# Mutating a minibinder against a bacterial Hpt domain-containing protein

The target is an Hpt domain-containing protein from bacteria.

Target sequence: MAYDPGTLEAALSAAVGSDLALIAELRRAFMESAERQLDLLSRARCDANWTMAALKLKGLCASFGVNSVMDLADEALESAPGDPVILRRIRDAIALVEGETRD

Starting binder: MDEFIRIYREAQEYLKDHPRGRELLARFFEKIIIPPSEKALQTFKIIAELLSEGNIDLAIKVLEKND

The two are predicted to dock like this:
Amino acid sequence: MAYDPGTLEAALSAAVGSDLALIAELRRAFMESAERQLDLLSRARCDANWTMAALKLKGLCASFGVNSVMDLADEALESAPGDPVILRRIRDAIALVEGETRD
Amino acid sequence: MDEFIRIYREAQEYLKDHPRGRELLARFFEKIIIPPSEKALQTFKIIAELLSEGNIDLAIKVLEKND
Repeated sequence: MAYDPGTLEAALSAAVGSDLALIAELRRAFMESAERQLDLLSRARCDANWTMAALKLKGLCASFGVNSVMDLADEALESAPGDPVILRRIRDAIALVEGETRD
Repeated sequence: MDEFIRIYREAQEYLKDHPRGRELLARFFEKIIIPPSEKALQTFKIIAELLSEGNIDLAIKVLEKND
């Protein structure tokens, strides 16, 4: 899957046009939810909690069109709970989404 | 399309105590289903996600922008 840092911005612009204040509110809501799900994923100690957090992160990203993180959440479903490699990749991907849209 | 109808019904339940929100969502849904576009369906998914997370006020703002 190709890296697409503009996918979130494209989805938000499609939803609310050029309303920069509302776009910023929507971006903040996405980032807060994504960070919450990553935290839950990183703390999961059993299969059920890991799967639930990964599914929630996947659904969130699918709804906002963030394919890079969505694909990684899908990979997490096939990973052992607590896998540090997939957790780091997800954290890095979320950070890229936040950093790419700061300016 | 059956999935979008299911999502719509769930979204309306989240708005059961918000009559204006229910009207806005209904008008939006009618517009996006005839004829649907990828842009409109993506916007619908964002609205539904916000409602599912309890972010009613932000969902209403998006609906108002599209009314």

All structures and binding effects here are computed estimates that only experiments could confirm.

## 1. Leu50Tyr and Val62Phe

Would you agree that Leu50Tyr with Val62Phe makes a better binder? The prediction disagrees: this mutant binds far worse than the template, meaning the best design so far.

In the template, Leu50 in helix 3 grazes target Leu26, Ala29 and Phe64, while Val62 in helix 4 rests against target Val16 and Leu26. The mutant cannot be placed reliably on the target. One or both rings may be too bulky.

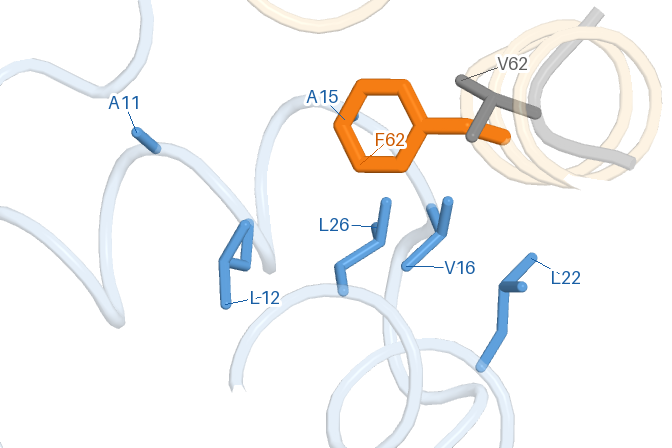
Val62Phe overlaid on the template's pose, with the old side chain gray, the new one orange, and target residues including Val16 and Leu26 blue. Throughout, dashed lines are the polar contacts of just the one model drawn; the text follows the consensus of the predictions, so the two can differ.

## 2. Glu49Ser

Is Glu49Ser likely to reinforce the interaction? No, predicted binding stays about the same.

Binder Glu49, in helix 3, lies against target Leu60, Ser63 and Phe64. The shorter serine hardly reaches them, and binder Ile46 loses contact with target Ala11. These losses apparently cost little.

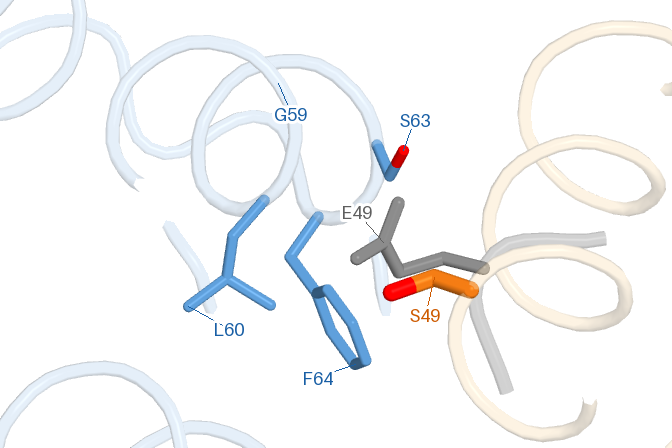
Glu49Ser beside target Leu60, Ser63 and Phe64.

## 3. Glu53His and Lys65Arg

Is binding enhanced by Glu53His with Lys65Arg? No, it is predicted to diminish.

Binder Glu53, in helix 3, hydrogen-bonds to target Ser33, whereas histidine only brushes target Ser33 and Arg36. Binder Lys65, in helix 4, touches target Val16, Asp19 and Leu22, forming a salt bridge with the aspartate. Arginine keeps only Val16, adding a hydrogen bond to its backbone. Binder Leu50 gains contact with target Leu26, and binder Ile46 loses target Ala11. Either lost polar pairing could explain the decline.

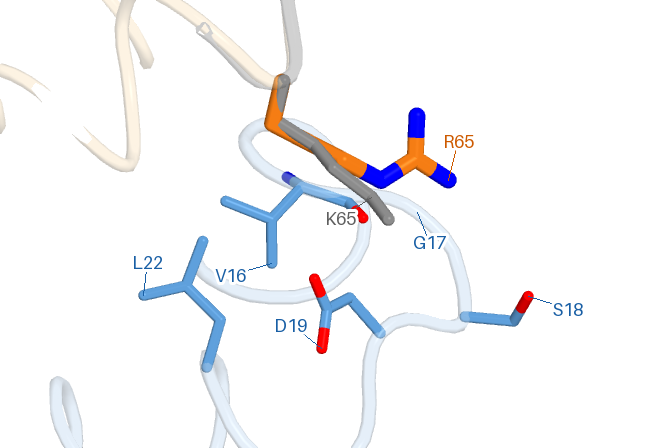
Lys65Arg near target Val16, Asp19 and Leu22.

## 4. Glu49Tyr

What does Glu49Tyr do to binding? It leaves computed binding essentially unchanged.

Tyrosine keeps the contacts with target Leu60, Ser63 and Phe64 and hydrogen-bonds to target Ser33. Binder Glu53 loses its own bond to that serine, so gain and loss may cancel.

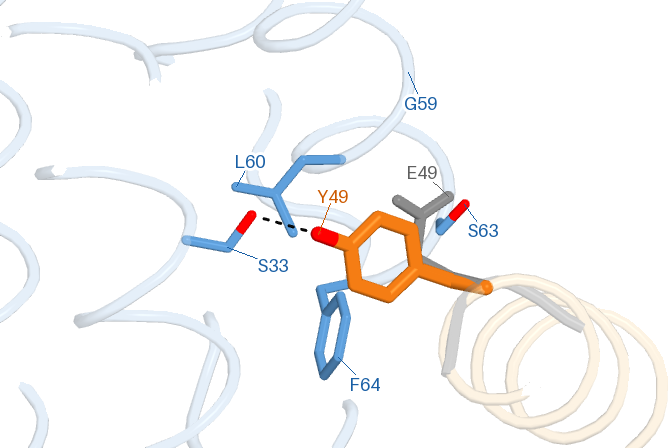
Glu49Tyr with target Ser33, Leu60, Ser63 and Phe64.

## 5. Leu58Arg

Is the Leu58Arg mutant a better binder than the template? No, it is predicted to bind far worse.

Binder Leu58, in helix 4, sits against target Glu25 and Leu26. Arginine might seem a partner for the glutamate, but no dependable binding pose emerges. A long, charged side chain probably suits the nonpolar leucine contact poorly.

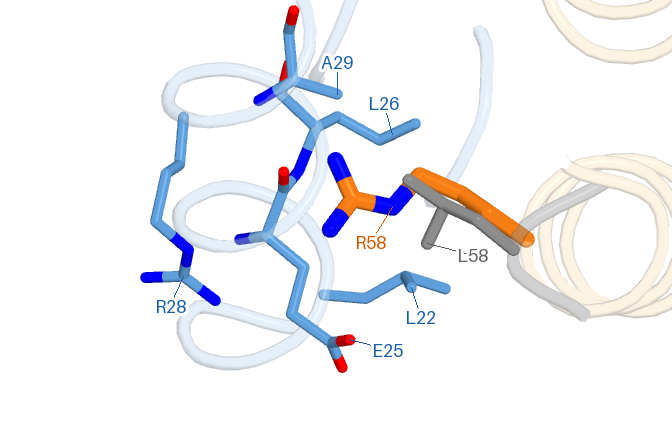
Leu58Arg overlaid on the template's pose, near target Glu25 and Leu26.

## 6. Gln42Arg

Is the interaction likely to be reinforced by Gln42Arg? No, it is expected to stay much as it is.

Binder Gln42, in helix 3, hydrogen-bonds to the backbone of target Ser63. Arginine keeps this bond, adds one to the backbone of target Ala62 and touches target Ala11. The cost of ordering a flexible side chain may offset these additions.

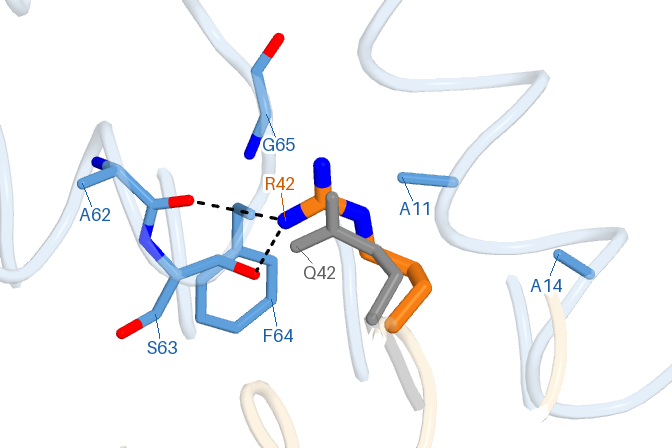
Gln42Arg beside target Ala11, Ala62 and Ser63.

## 7. Ile32Val and Glu49Gln

Do Ile32Val and Glu49Gln enhance binding? Yes, predicted binding improves, and this mutant becomes the template.

Binder position 32 lies in a loop, with no lasting target contact before or after. Binder Gln49 still lies against target Leu60, Ser63 and Phe64, and adds a hydrogen bond to the serine. A neutral amide may suit this largely nonpolar patch better than a charge, but neither mutation is tested alone.

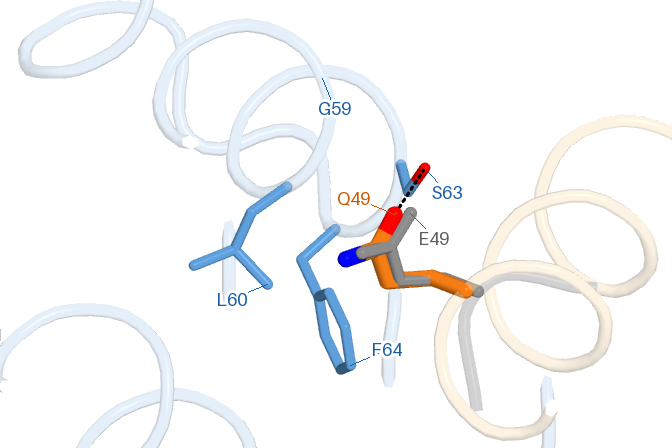
Glu49Gln with target Leu60, Ser63 and Phe64.

## 8. Ile46Val and Val62Ile

Would you agree that Ile46Val with Val62Ile improves on the template? The prediction disagrees: it binds worse.

Binder Ile46, in helix 3, touches target Ala11 and Phe64, while the smaller valine reaches only Phe64. Binder position 62 keeps target Val16 and Leu26. Lost packing at the first site or crowding at the second could be responsible.

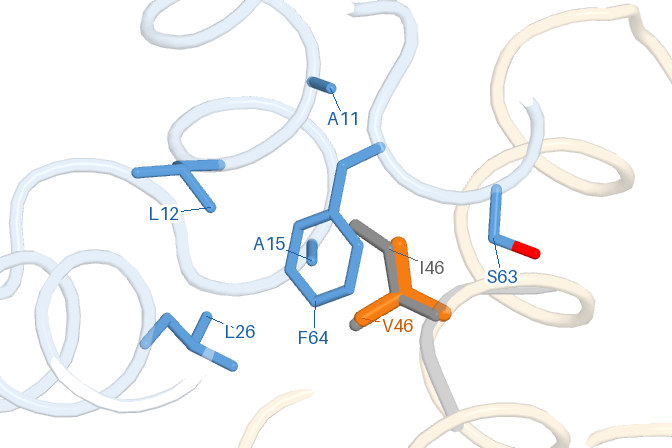
Ile46Val near target Ala11 and Phe64.

## 9. Met1Ser

Is Met1Ser likely to strengthen the interaction? Yes, the modelled interaction is reinforced, and Ser1 joins Val32 and Gln49 in the template.

Neither methionine nor serine at the binder's N-terminus makes a persistent target contact, so the contacts do not explain the gain.

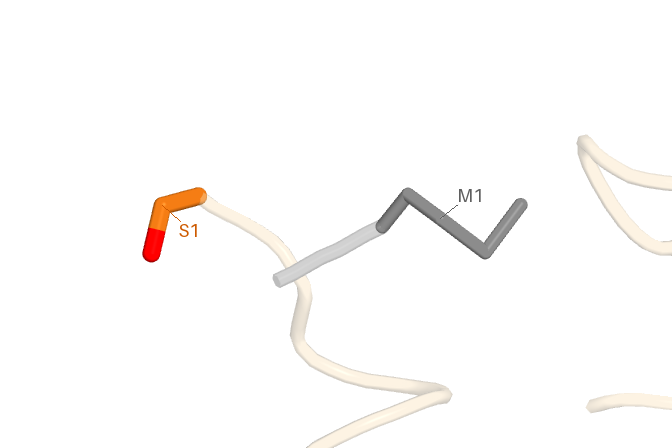
Met1Ser with the old binder overlaid on the new pose and no target residue close enough to draw.

## 10. Asn55Arg

Is binding enhanced by Asn55Arg? No, predicted binding is essentially unaltered.

Binder Asn55, in a loop, skims target Ala29. Arginine settles against it and forms a salt bridge with target Glu32, while binder Leu50 gains target Leu26. The arginine also approaches target Arg36, and repulsion may offset the benefit.

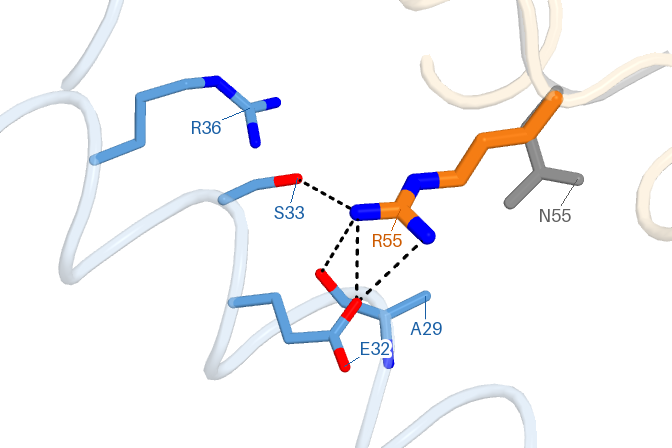
Asn55Arg with target Ala29, Glu32 and Arg36.

## 11. Glu23Arg and Asn55Arg

What does Glu23Arg with Asn55Arg do to binding? The pair is predicted to impair it.

Binder Arg55 again engages target Ala29 and Glu32, now also hydrogen-bonding to target Ser33. Binder Gln42 loses the contact it makes with target Ala11 in the current template. Since Asn55Arg alone is neutral, Glu23Arg in helix 2 is the likelier cause, presumably indirectly, as neither side chain there steadily touches the target.

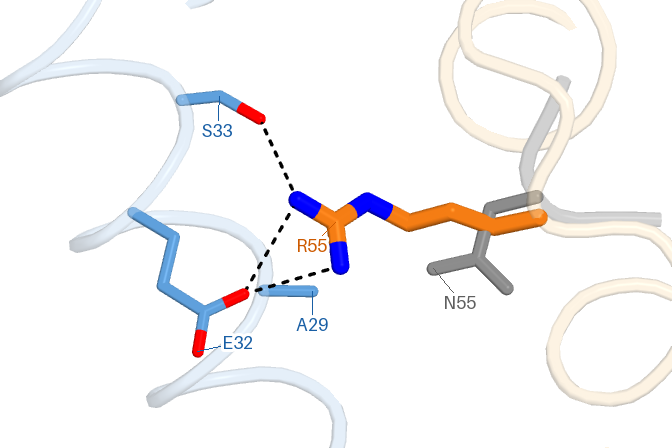
Asn55Arg beside target Ala29, Glu32 and Ser33.

## 12. Leu25Phe and Asn55Arg

Does Leu25Phe with Asn55Arg make a better binder? No, the mutant is computed to bind worse.

Binder Arg55 meets target Ala29 and Glu32, and binder Leu50 gains target Leu26, as with Asn55Arg alone. Binder position 25, in helix 2, has no lasting target contact in either form. The larger ring might disturb the binder's own packing.

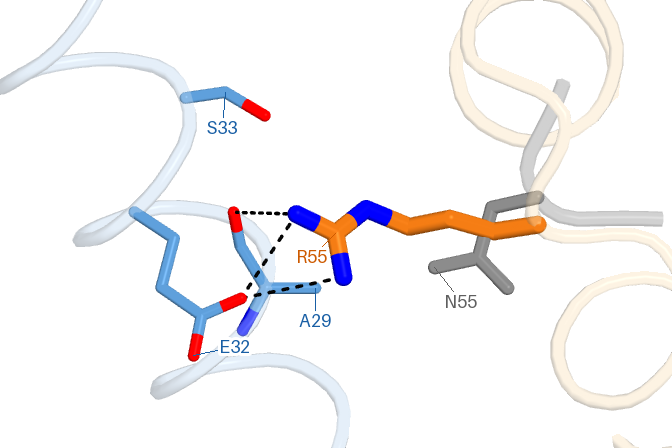
Asn55Arg near target Ala29, Glu32 and Ser33.

## 13. Lys16Arg

Is Lys16Arg likely to reinforce the interaction? No, it is predicted to leave it about the same.

This binder loop position keeps its positive charge, and neither side chain consistently reaches the target.

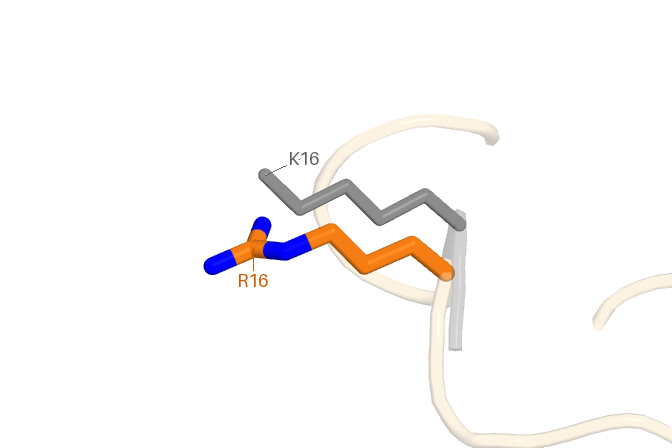
Lys16Arg, with no target residue near enough to show.

## 14. Ile5Glu and Asn55Arg

Do Ile5Glu and Asn55Arg enhance binding? No, modelled binding is essentially unaltered.

Binder position 5, in helix 1, makes no stable target contact either way. Binder Arg55 touches target Ala29 and pairs with target Glu32 close to the like-charged Arg36, and binder Leu50 gains target Leu26. This mirrors Asn55Arg alone, suggesting Ile5Glu matters little.

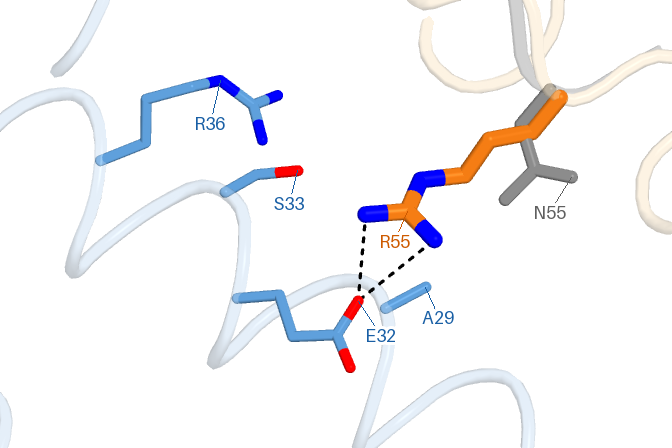
Asn55Arg among target Ala29, Glu32 and Arg36.

## 15. Lys45Arg and Ile46Tyr

How do Lys45Arg and Ile46Tyr affect binding? They severely impair predicted binding.

Binder position 45, in helix 3, stays against target Ser63. Binder Ile46 touches only target Phe64 in the current template, and tyrosine adds target Leu12, Ala15 and Ser63, while binder Gln42 loses target Ala11. More contacts need not mean a better fit: the ring may crowd the site or bury its hydroxyl, though Lys45Arg could contribute.

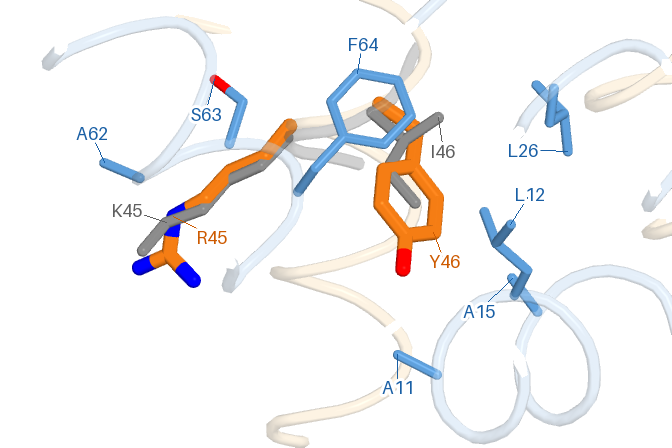
Ile46Tyr and Lys45Arg with target Leu12, Ala15, Ser63 and Phe64.

## 16. Lys61Arg and Lys65Ala

Would you agree that Lys61Arg with Lys65Ala beats the template? The prediction disagrees: they are about equal.

At binder position 61, in helix 4, arginine preserves the contact with target Leu22 and the salt bridge to target Glu25. Binder Ala65 keeps target Val16 but gives up target Leu22 and the Asp19 salt bridge. Either that loss is tolerable or Arg61 compensates.

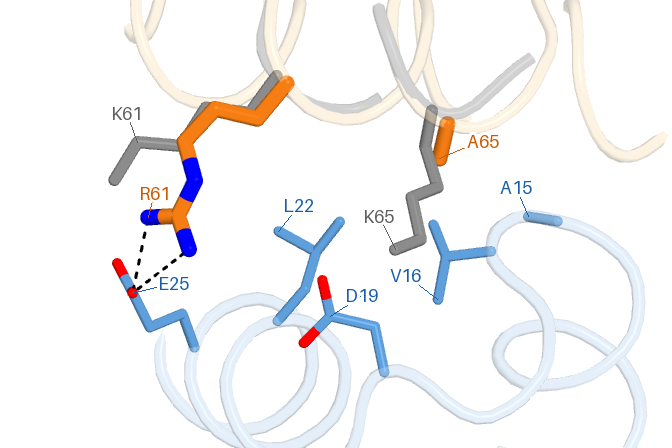
Lys65Ala and Lys61Arg near target Val16, Asp19, Leu22 and Glu25.

## 17. Lys65Met

Is the interaction likely to be reinforced by Lys65Met? No, it is predicted to be greatly undermined.

Methionine keeps only target Val16, losing target Leu22 and the Asp19 salt bridge. The alanine mutant loses the same contacts without a penalty, so these alone cannot explain the drop. Methionine's bulk or the absence of binder Arg61 may make the difference.

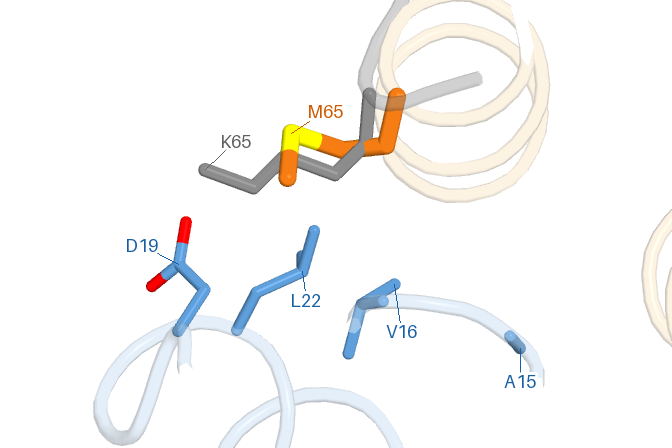
Lys65Met beside target Val16, Asp19 and Leu22.

## 18. Ile46Gln

Is binding enhanced by Ile46Gln? No, computed binding is sharply diminished.

Glutamine still touches target Phe64. Binder Gln42 loses target Ala11, while binder Glu53 gains a salt bridge with target Arg36. A polar amide is probably costly to bury where isoleucine offers a nonpolar surface.

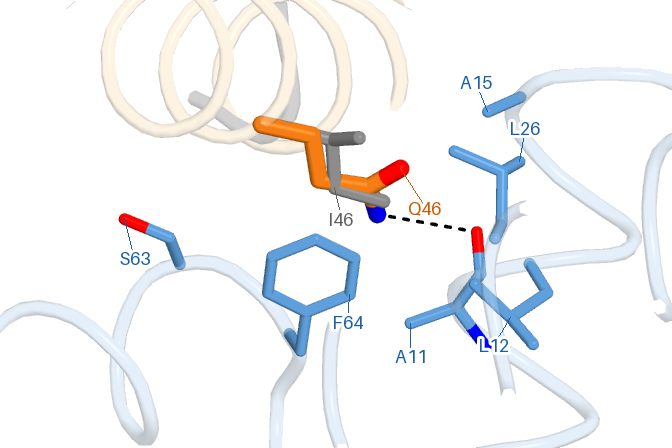
Ile46Gln near target Ala11 and Phe64.

## 19. Asn66His

What does Asn66His do to binding? It leaves predicted binding about the same.

Binder Asn66, in helix 4, hydrogen-bonds to the backbone of target Ala15. Histidine keeps that bond, which plausibly explains the tolerance.

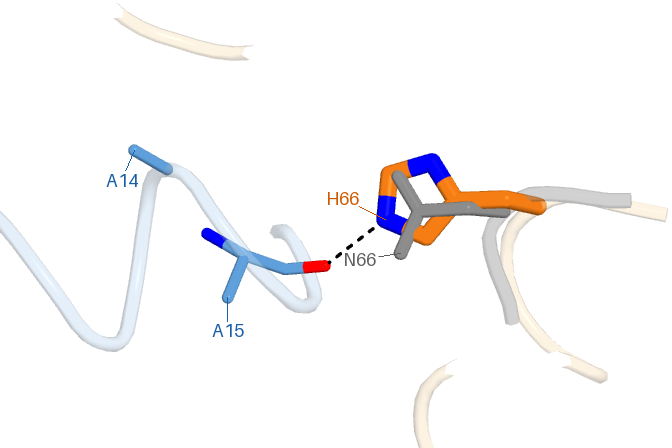
Asn66His beside target Ala14 and Ala15.

## The final design and what the target favors

The best design is mutant 9, which carries Met1Ser, Ile32Val and Glu49Gln. It is predicted to bind better than the start, with a confidently modelled interface.

Final binder: SDEFIRIYREAQEYLKDHPRGRELLARFFEKVIIPPSEKALQTFKIIAQLLSEGNIDLAIKVLEKND

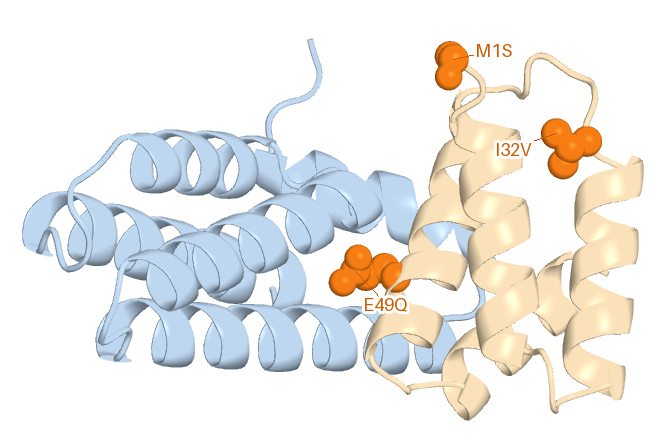
The final complex, with the target pale blue, the binder pale orange and the side chains that differ from the start as orange spheres.

The predictions favor an interface carried by binder helices 3 and 4, with moderately sized aliphatic side chains: Ile46 on target Phe64, Leu58 on target Glu25 and Leu26, and Val62 on target Val16 and Leu26. Binder position 49 tolerates several side chains against target Leu60, Ser63 and Phe64. Glutamine there accompanies a gain, although its hydrogen bond is absent from the final model.

Polar binder residues complete the interface. Position 42 hydrogen-bonds to the target backbone at Ser63 as glutamine or arginine, and position 66 does so at target Ala15 as asparagine or histidine. The predictions also favor keeping binder Glu53 by target Ser33, a positive binder residue at 61 by target Glu25, and binder Lys65 by target Asp19, though Ala65 is tolerated alongside Arg61.

They disfavor glutamine at binder position 46, arginine at 58 and methionine at 65. Aromatic rings at 46, 50 and 62 also look risky, though each appears only in a double mutant. Added contacts alone, as at binder positions 42 and 55, do not ensure better predicted binding.